# Fitting a helical minibinder to ribosome-binding factor A

Ribosome-binding factor A from Chlorobiaceae presents a mixed surface: a helix and neighboring strands on which hydrophobic side chains lie among charged and polar ones. A binder must cover the former while leaving the latter with partners or water. Here the candidate is a 67-residue minibinder with two helices.

Target sequence: MSRRTEKVASLLQQELGAILEKEYPRGGPLLTVVDVKVTADLGLARAYVSIIGSEEQRTAAMEFLRDETKNIRHILSTRIRHQFRRIPELEFFEDRLFEQANRIEELLRSVRKDDGDNA

Starting binder: MSRRERRRKLRLIYREIKEFYSENMKRVEKLKKNANSELGYLRYKRYLRFTKEFTRSSMRELRELMQ

Co-folded model of the target and the binder:
């Protein structure tokens, strides 16, 4: 990723974080934009969001983001219009923190299970 | 599984844990730099705590399996 796209990604991460603090209901789980990746042509921004909560809360948060993407992009555009000729399209993804952790737990469990079977 | 297969799997787990820590600490640093509010700071601390505690626990379990 180039220096230009890195600067844009950092700005978008900050702005999306601020937008979500205002737009996401306070009674819900903590929702954090942990990374943003932008395509080289600046046409698409992929935002990765961490949700610390139950599986139901994570599912609901991602549904909210999906349903609100257009509105969030509109708010983003009004906040950064002066800095860009074209605002990227947005896609939201759940950060893989818990998926990575689960994979590690499964690998550890598989070795421990095999040791027990062979002992 | 054979001793060779077990050793390969333990090395894979070690790499997975190191990669988990490295990648998520990058996210932690971004969260710290971008924390402009009480909620932002809480998000940073929660993410940091989870990353460190999971890494320590996973590494301890891995070391026990290597003995």
């Amino acid at each position: 990723m180039s220096r230009r796209t890195e600067k844009v990604a950092s700005l978008l991460q900050q702005e999306l974080g601020a937008i979500l603090e205002k737009e996401y209901p306070r009674g819900g789980p903590l929702l954090t934009v942990v990374d943003v990746k932008v395509t080289a042509d600046l046409g698409l921004a992929r935002a990765y969001v961490s949700i610390i909560g139950s599986e139901e809360q994570r599912t609901a948060a991602m549904e909210f983001l999906r349903d609100e993407t257009k509105n969030i992009r509109h708010i983003l555009s009004t906040r950064i219009r002066h800095q860009f000729r074209r605002i990227p399209e947005l896609e939201f993804f759940e950060d893989r923190l818990f998926e990575q952790a689960n994979r590690i737990e499964e690998l550890l469990r598989s070795v421990r299970k095999d040791d027990g079977d062979n002992a | 599984m054979s001793r060779r297969e077990r050793r390969r799997k333990l090395r894979l787990i070690y790499r997975e844990i190191k990669e988990f820590y490295s990648e998520n600490m990058k996210r932690v640093e971004k969260l710290k730099k971008n924390a402009n509010s009480e909620l932002g700071y809480l998000r940073y601390k929660r993410y940091l705590r989870f990353t460190k505690e999971f890494t320590r626990s996973s590494m301890r379990e891995l070391r026990e399996l290597m003995q």

All structures and effects on binding are computed estimates, untested by experiment. Each variant is compared with the parent, the best design so far. Residues belong to the binder unless labeled as the target's.

## The strand surface and its rim

Variant 1 is K30A/Y47V. K30 forms a salt bridge with target D35, while Y47 lies against target V34, S50 and L97 and hydrogen-bonds to target D95. The model predicts a weaker interface. A30 has no stable partner and V47 only grazes target L97, so either truncation could be responsible.

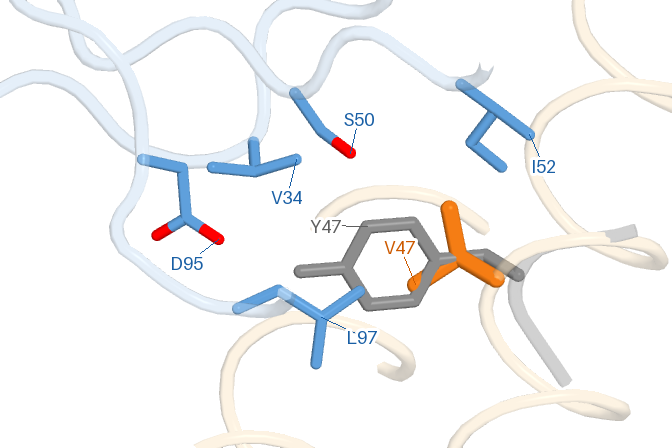
Y47V beside target V34, S50, D95 and L97, with the old side chain gray, the new one orange and target residues blue. The close-ups each come from a single predicted structure, whose polar contacts are dashed; only those that persist from model to model count as bonds in the text.

Variant 2, N24S/K30L/L39R, alters K30, the N24 hydrogen bond to target Q100, and a leucine brushing target E21 and L30. Introducing it leaves predicted affinity about unchanged. The hydrogen bond and salt bridge disappear, suggesting that neither is essential, and R39 meets the like-charged target R26.

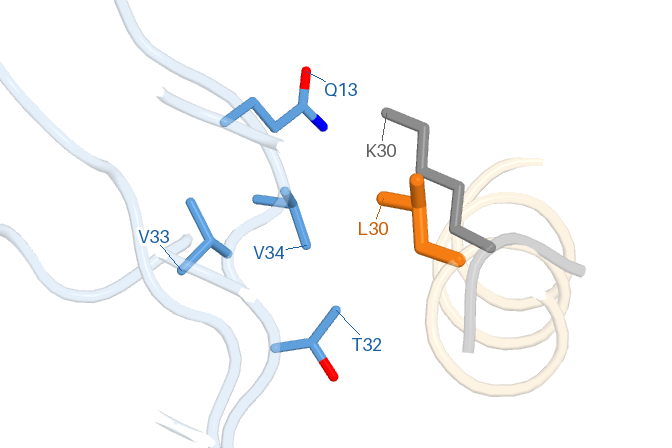
K30L near target Q13 and V34, with the old binder laid onto the new pose.

## Along the first helix

Variant 3 is M1N/L10W/S37Q. M1 touches target V111 and D114, L10 touches target V111, and S37 hydrogen-bonds to target E21. Modeled binding strength seems level with the parent. W10 keeps its contact while N1 and Q37 disengage; a new salt bridge from K9 to target D114 may compensate.

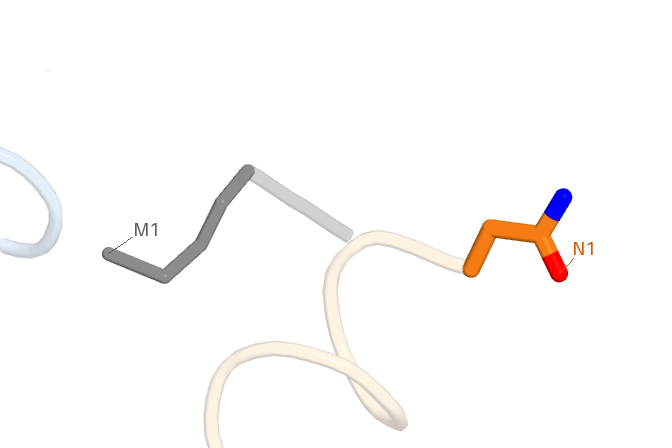
M1N, with the old binder laid onto the new pose and no target residue close enough to draw.

Variant 4 is K9L/R27K. K9 hydrogen-bonds to target S110 and touches target V111; R27 rests on target V34 and pairs with target D95. The complex is predicted to be tighter, and this variant becomes the parent. L9 retains the contact with target V111, and K27 keeps the salt bridge. Leucine may suit the nonpolar valine better, but the contacts do not clearly explain the gain.

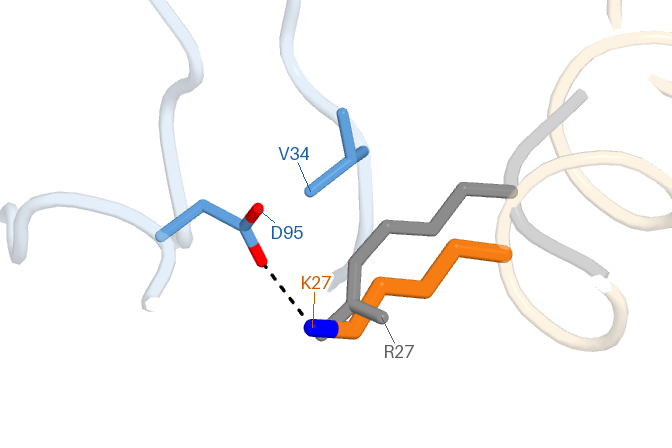
R27K beside target V34 and D95.

Variant 5 is L10H/K30N/R43G. L10 touches target V111 and K30 pairs with target D35. R43, on the second helix, pairs with target E21, touches target L30 and T32, and hydrogen-bonds to the backbone of target L31. The combination is predicted to benefit binding, and all three mutations are carried forward. H10 and G43 contribute little contact, but N30 hydrogen-bonds to target Q13 and D35, and N34 engages target Q13 and Q14. Removing the bulky arginine may let these short amides settle against the target, although no mutation is isolated.

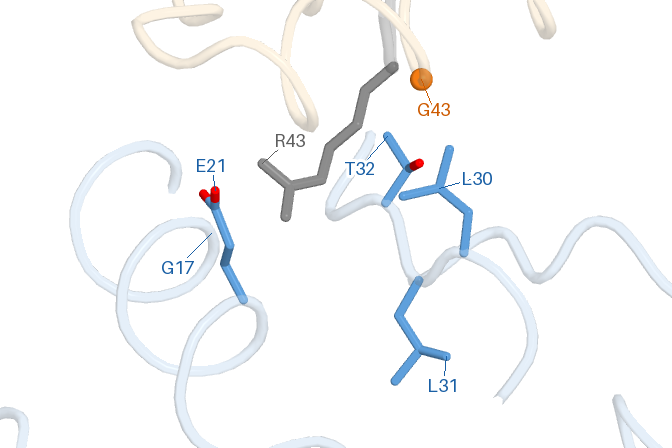
R43G beside target E21, L30, L31 and T32.

## The polar edge and the second helix

Variant 6, N30K/L65V, changes that hydrogen-bonding asparagine and a leucine lying against target V111 and R112. Predicted binding persists essentially unchanged. V65 keeps both contacts, and K30 regains its salt bridge to target D35, apparently a fair exchange for the hydrogen bonds.

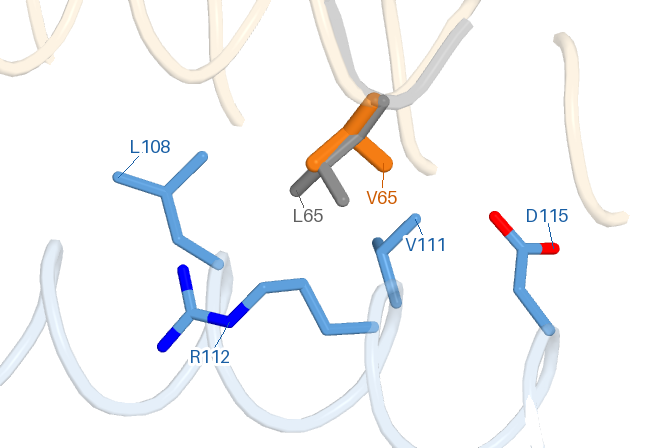
L65V beside target V111 and R112.

Variant 7 is H10L/N30K/F50L. H10 has no stable partner, N30 bonds to target Q13 and D35, and F50 covers target L97, F98 and A101. The model rates the interface about as strong as before. L10 regains target V111, K30 pairs with target D35, and L50 touches target I52 and L97. Position 50 may need hydrophobicity more than a ring.

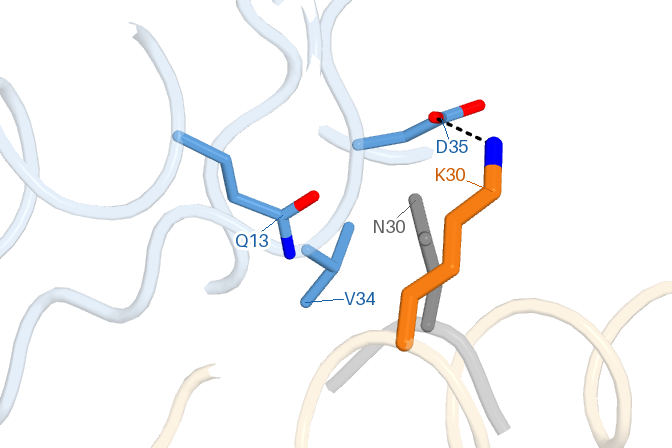
N30K near target Q13, V34 and D35.

Variant 8 is K27R/L39N/G43Q. K27 pairs with target D95, L39 now rests on target E21 and L30, and G43 skims target L30 and T32. Introducing these mutations sharply decreases predicted affinity. R27 keeps the salt bridge and Q43 reaches target T32, but N39 makes only glancing contact, and N30 and S37 lose hydrogen bonds to target D35 and E21. Lost packing at 39 or added bulk at 43 may unseat this region.

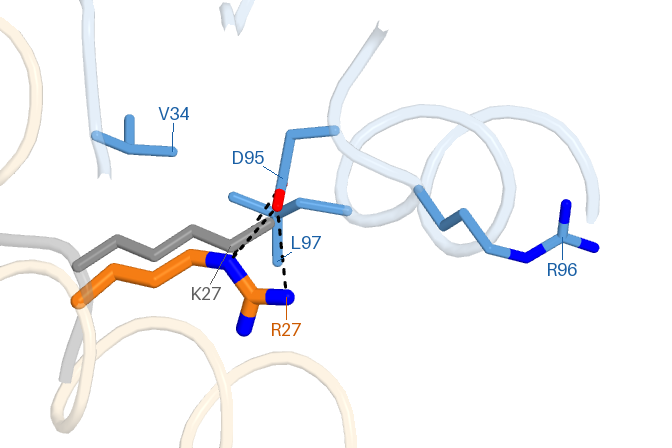
K27R beside target V34 and D95.

## The aromatic center and its flanks

Variant 9 is Y47R/F54L. Y47 lies among target V34, S50, D95 and L97, and F54 spans target A101, I104 and E105. Modeled binding strength seems lower than the parent's. R47 pairs with target D95 and hydrogen-bonds to target S50, while L54 reaches only target A101. The new polar contacts apparently cannot replace the packing of two rings.

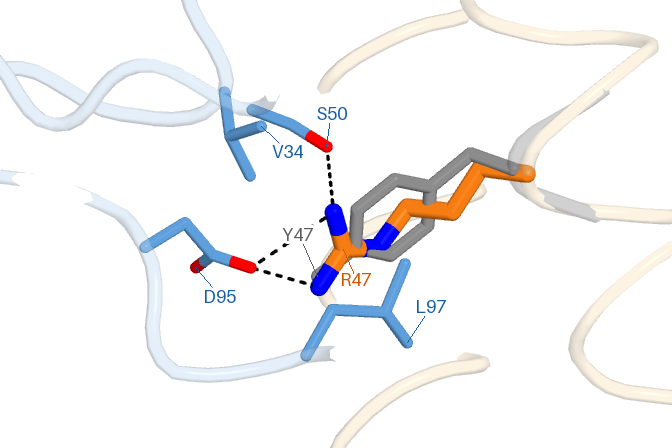
Y47R among target V34, S50, D95 and L97.

Variant 10, N30Y/L62F, replaces the amide bonded to target Q13 and D35 and a leucine touching target L108. The complex is predicted to be far looser. F62 retains its contact, but Y30 finds no stable partner, the binder shifts, and K27 loses its salt bridge to target D95. One or both rings may be too large for the original arrangement.

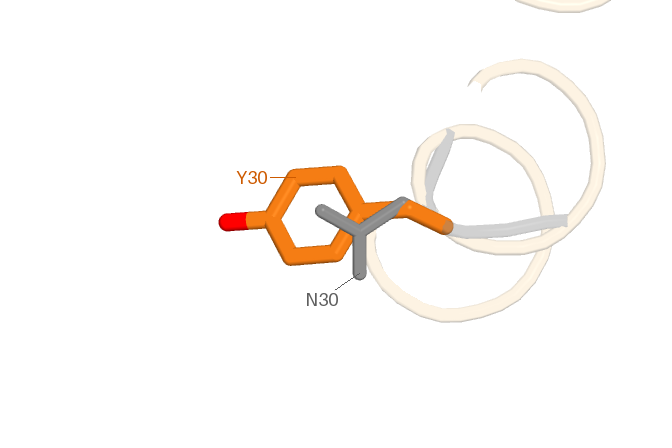
N30Y, with the old binder laid onto the new pose and no target residue close enough to draw.

Variant 11, N30K/N36K, changes the same amide and a loop residue that grazes target Q14. The pair is expected to be neutral for binding. K30 pairs with target D35 and K36 leans on target Q14, a peripheral contact that seems to add little.

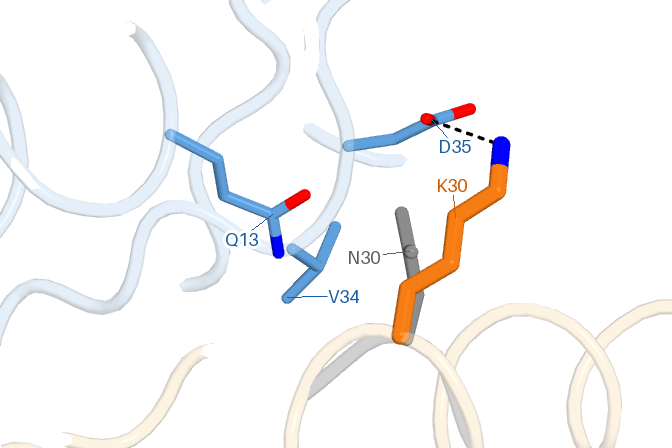
N30K beside target Q13, V34 and D35.

Variant 12, N30K/Y47R, changes N30 together with the tyrosine bonded to target D95. Predicted binding deteriorates. K30 and R47 form salt bridges with target D35 and D95, respectively, while N24 loses contact with target L97. Because N30K is tolerated in other combinations, Y47R is the likelier cause. A flat ring with a hydroxyl probably suits this partly nonpolar site better than a flexible cation does.

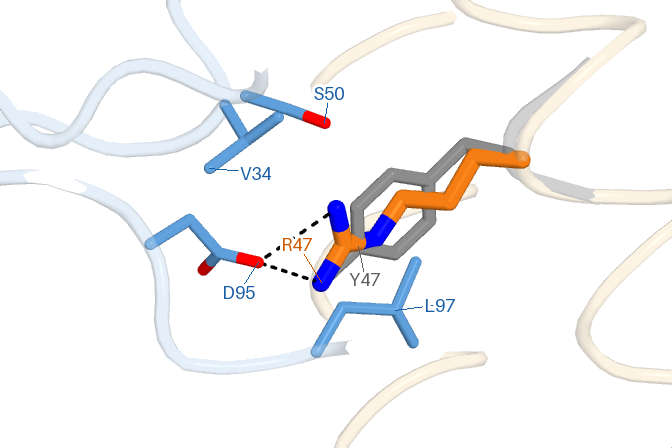
Y47R beside target V34, S50, D95 and L97.

Variant 13, I13V/L42A/L62H, alters three hydrophobic contacts: I13 with target L107 and L108, L42 with target L30, and L62 with target L108. In the model, interface strength stays intact. V13 keeps both partners, whereas A42 and H62 scarcely reach theirs, suggesting that these two binder leucines are secondary.

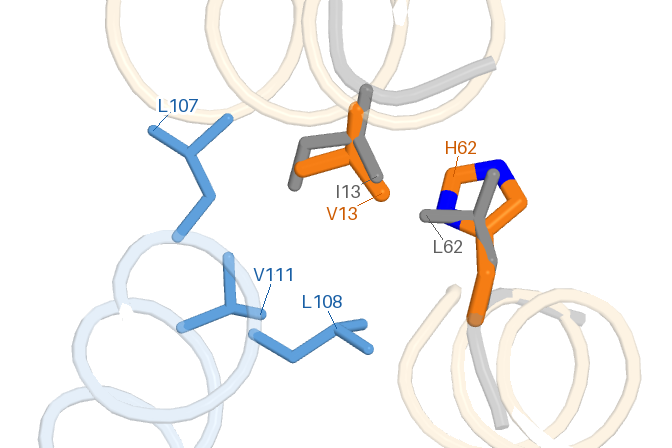
I13V and L62H near target L107, L108 and V111.

Variant 14 is N24Q/K27R/Y47R. N24 contacts target L97 and Q100, and both K27 and Y47 engage target V34 and D95. Introducing the three greatly decreases predicted affinity. Q24 preserves its contacts and both arginines pair with target D95; R27 also reaches target D35 but approaches the positive target K37. Crowded positive charge may compound the loss of the ring, despite the extra salt bridges.

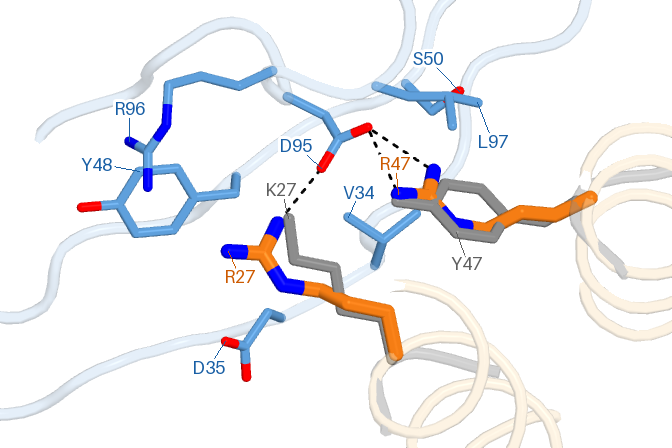
Y47R and K27R near target V34, D35, D95 and L97.

Variant 15, N30K/N34M, replaces the amides that together hydrogen-bond to target S10, Q13, Q14 and D35. Computed binding strength seems level with the parent. M34 lies against target S10 and Q13, and K30 pairs with target D35, so packing and charge can apparently substitute for this network.

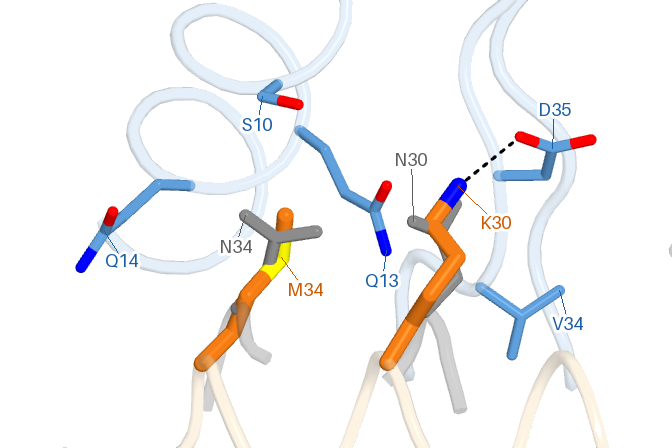
N34M and N30K near target S10, Q13, Q14 and D35.

## The target's C-terminal helix

Variant 16 is L9I/F20W/Y47V. L9 touches target V111, F20 covers target L97, Q100, A101 and I104, and Y47 bridges target V34, S50, D95 and L97. The complex is predicted to be looser. W20 keeps those partners and adds a hydrogen bond to the backbone of target L97, but I9 and V47 make only marginal contact. Losing the tyrosine is again a plausible cause, leaving the tryptophan's own effect unknown.

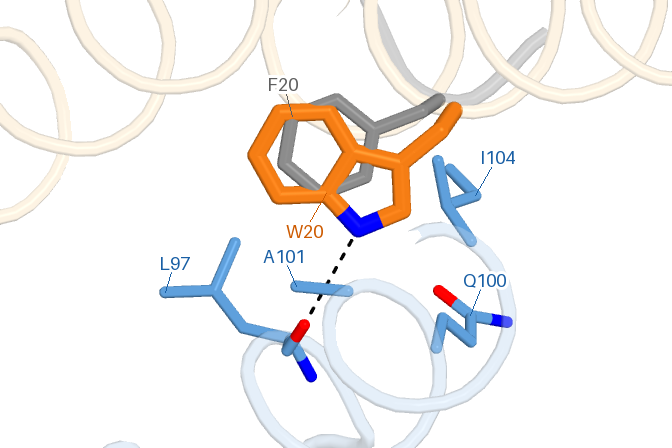
F20W beside target L97, Q100, A101 and I104.

Variant 17 is I13L/E61R/L65A. I13 touches target L107 and L108, E61 pairs with target R112, and L65 meets target V111 and R112. The set is expected to be neutral for binding. L13 adds target I104, A65 keeps only target V111, and R61 switches to target E105. The charge reversal is probably tolerated because this helix offers partners of both signs.

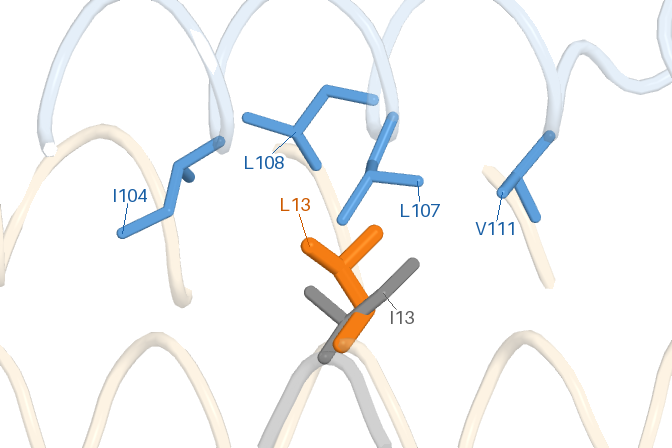
I13L beside target I104, L107 and L108.

## The patch around target L30

Variant 18, N30K/L42E, changes the amide facing target Q13 and D35 and the leucine resting on target L30. Predicted binding remains about the same. K30 pairs with target D35, and E42 still touches target L30, perhaps through its methylene groups while its charge stays in water.

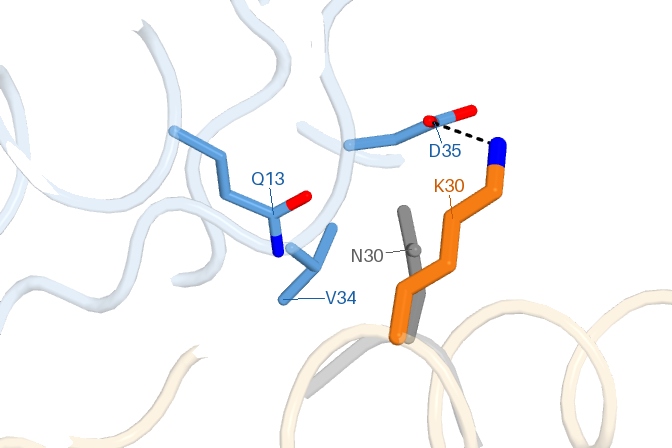
N30K with target Q13, V34 and D35.

Variant 19 is L39D/L42Q/G43Y. Both leucines touch target L30, L39 also meets target E21, and G43 skims target L30 and T32. The model predicts a much weaker interface. Y43 contacts target L30, T32 and I52 and hydrogen-bonds to target S50, and D39 stays on target L30, yet Q42 disengages and N30 loses its bond to target D35. As in variant 8, bulk at 43 or polarity at 39 may disturb the fit; the two effects cannot be separated.

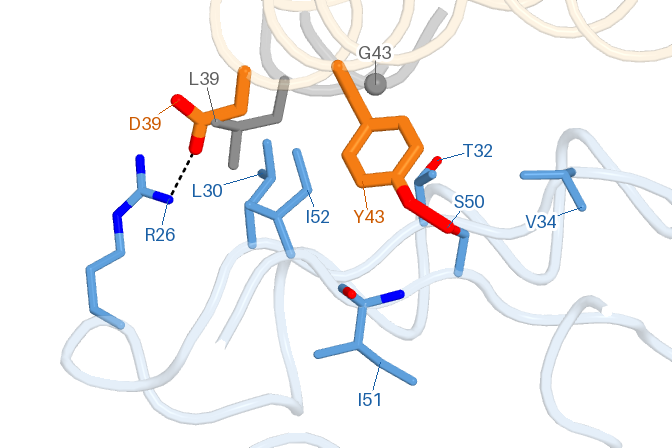
G43Y and L39D near target L30, T32, S50 and I52.

## The whole interface

The best design is variant 5, which carries K9L/L10H/R27K/K30N/R43G. It is predicted to bind far better than the starting design, and its interface is modeled with confidence.

Final binder: MSRRERRRLHRLIYREIKEFYSENMKKVENLKKNANSELGYLGYKRYLRFTKEFTRSSMRELRELMQ

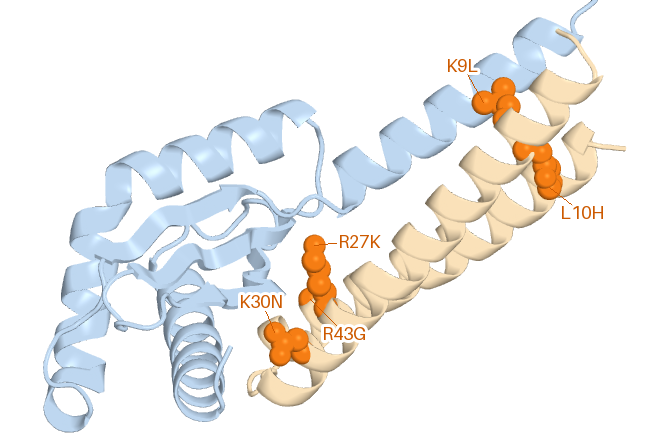
The final complex, with the target pale blue, the binder pale orange and side chains that differ from the start as orange spheres.

The predictions favor a hydrophobic face along the target helix from L97 to V111, supplied by binder L9, I13, I17, F20, F50 and F54. The best-supported preference is tyrosine at 47, which combines nonpolar packing with a hydrogen bond to target D95; every variant replacing it with valine or arginine fares worse. Lysine at 27, leucine at 39 and glycine at 43 are also favored, although that evidence comes from combined mutations.

Position 30 accepts asparagine or lysine opposite target D35, and positions 13, 50 and 65 accept other aliphatic side chains. Positions 10, 42 and 61 tolerate broader changes. The predictions argue against removing Y47, placing rings at both 30 and 62, or combining a polar residue at 39 with a larger one at 43, even when the substitutions create new contacts.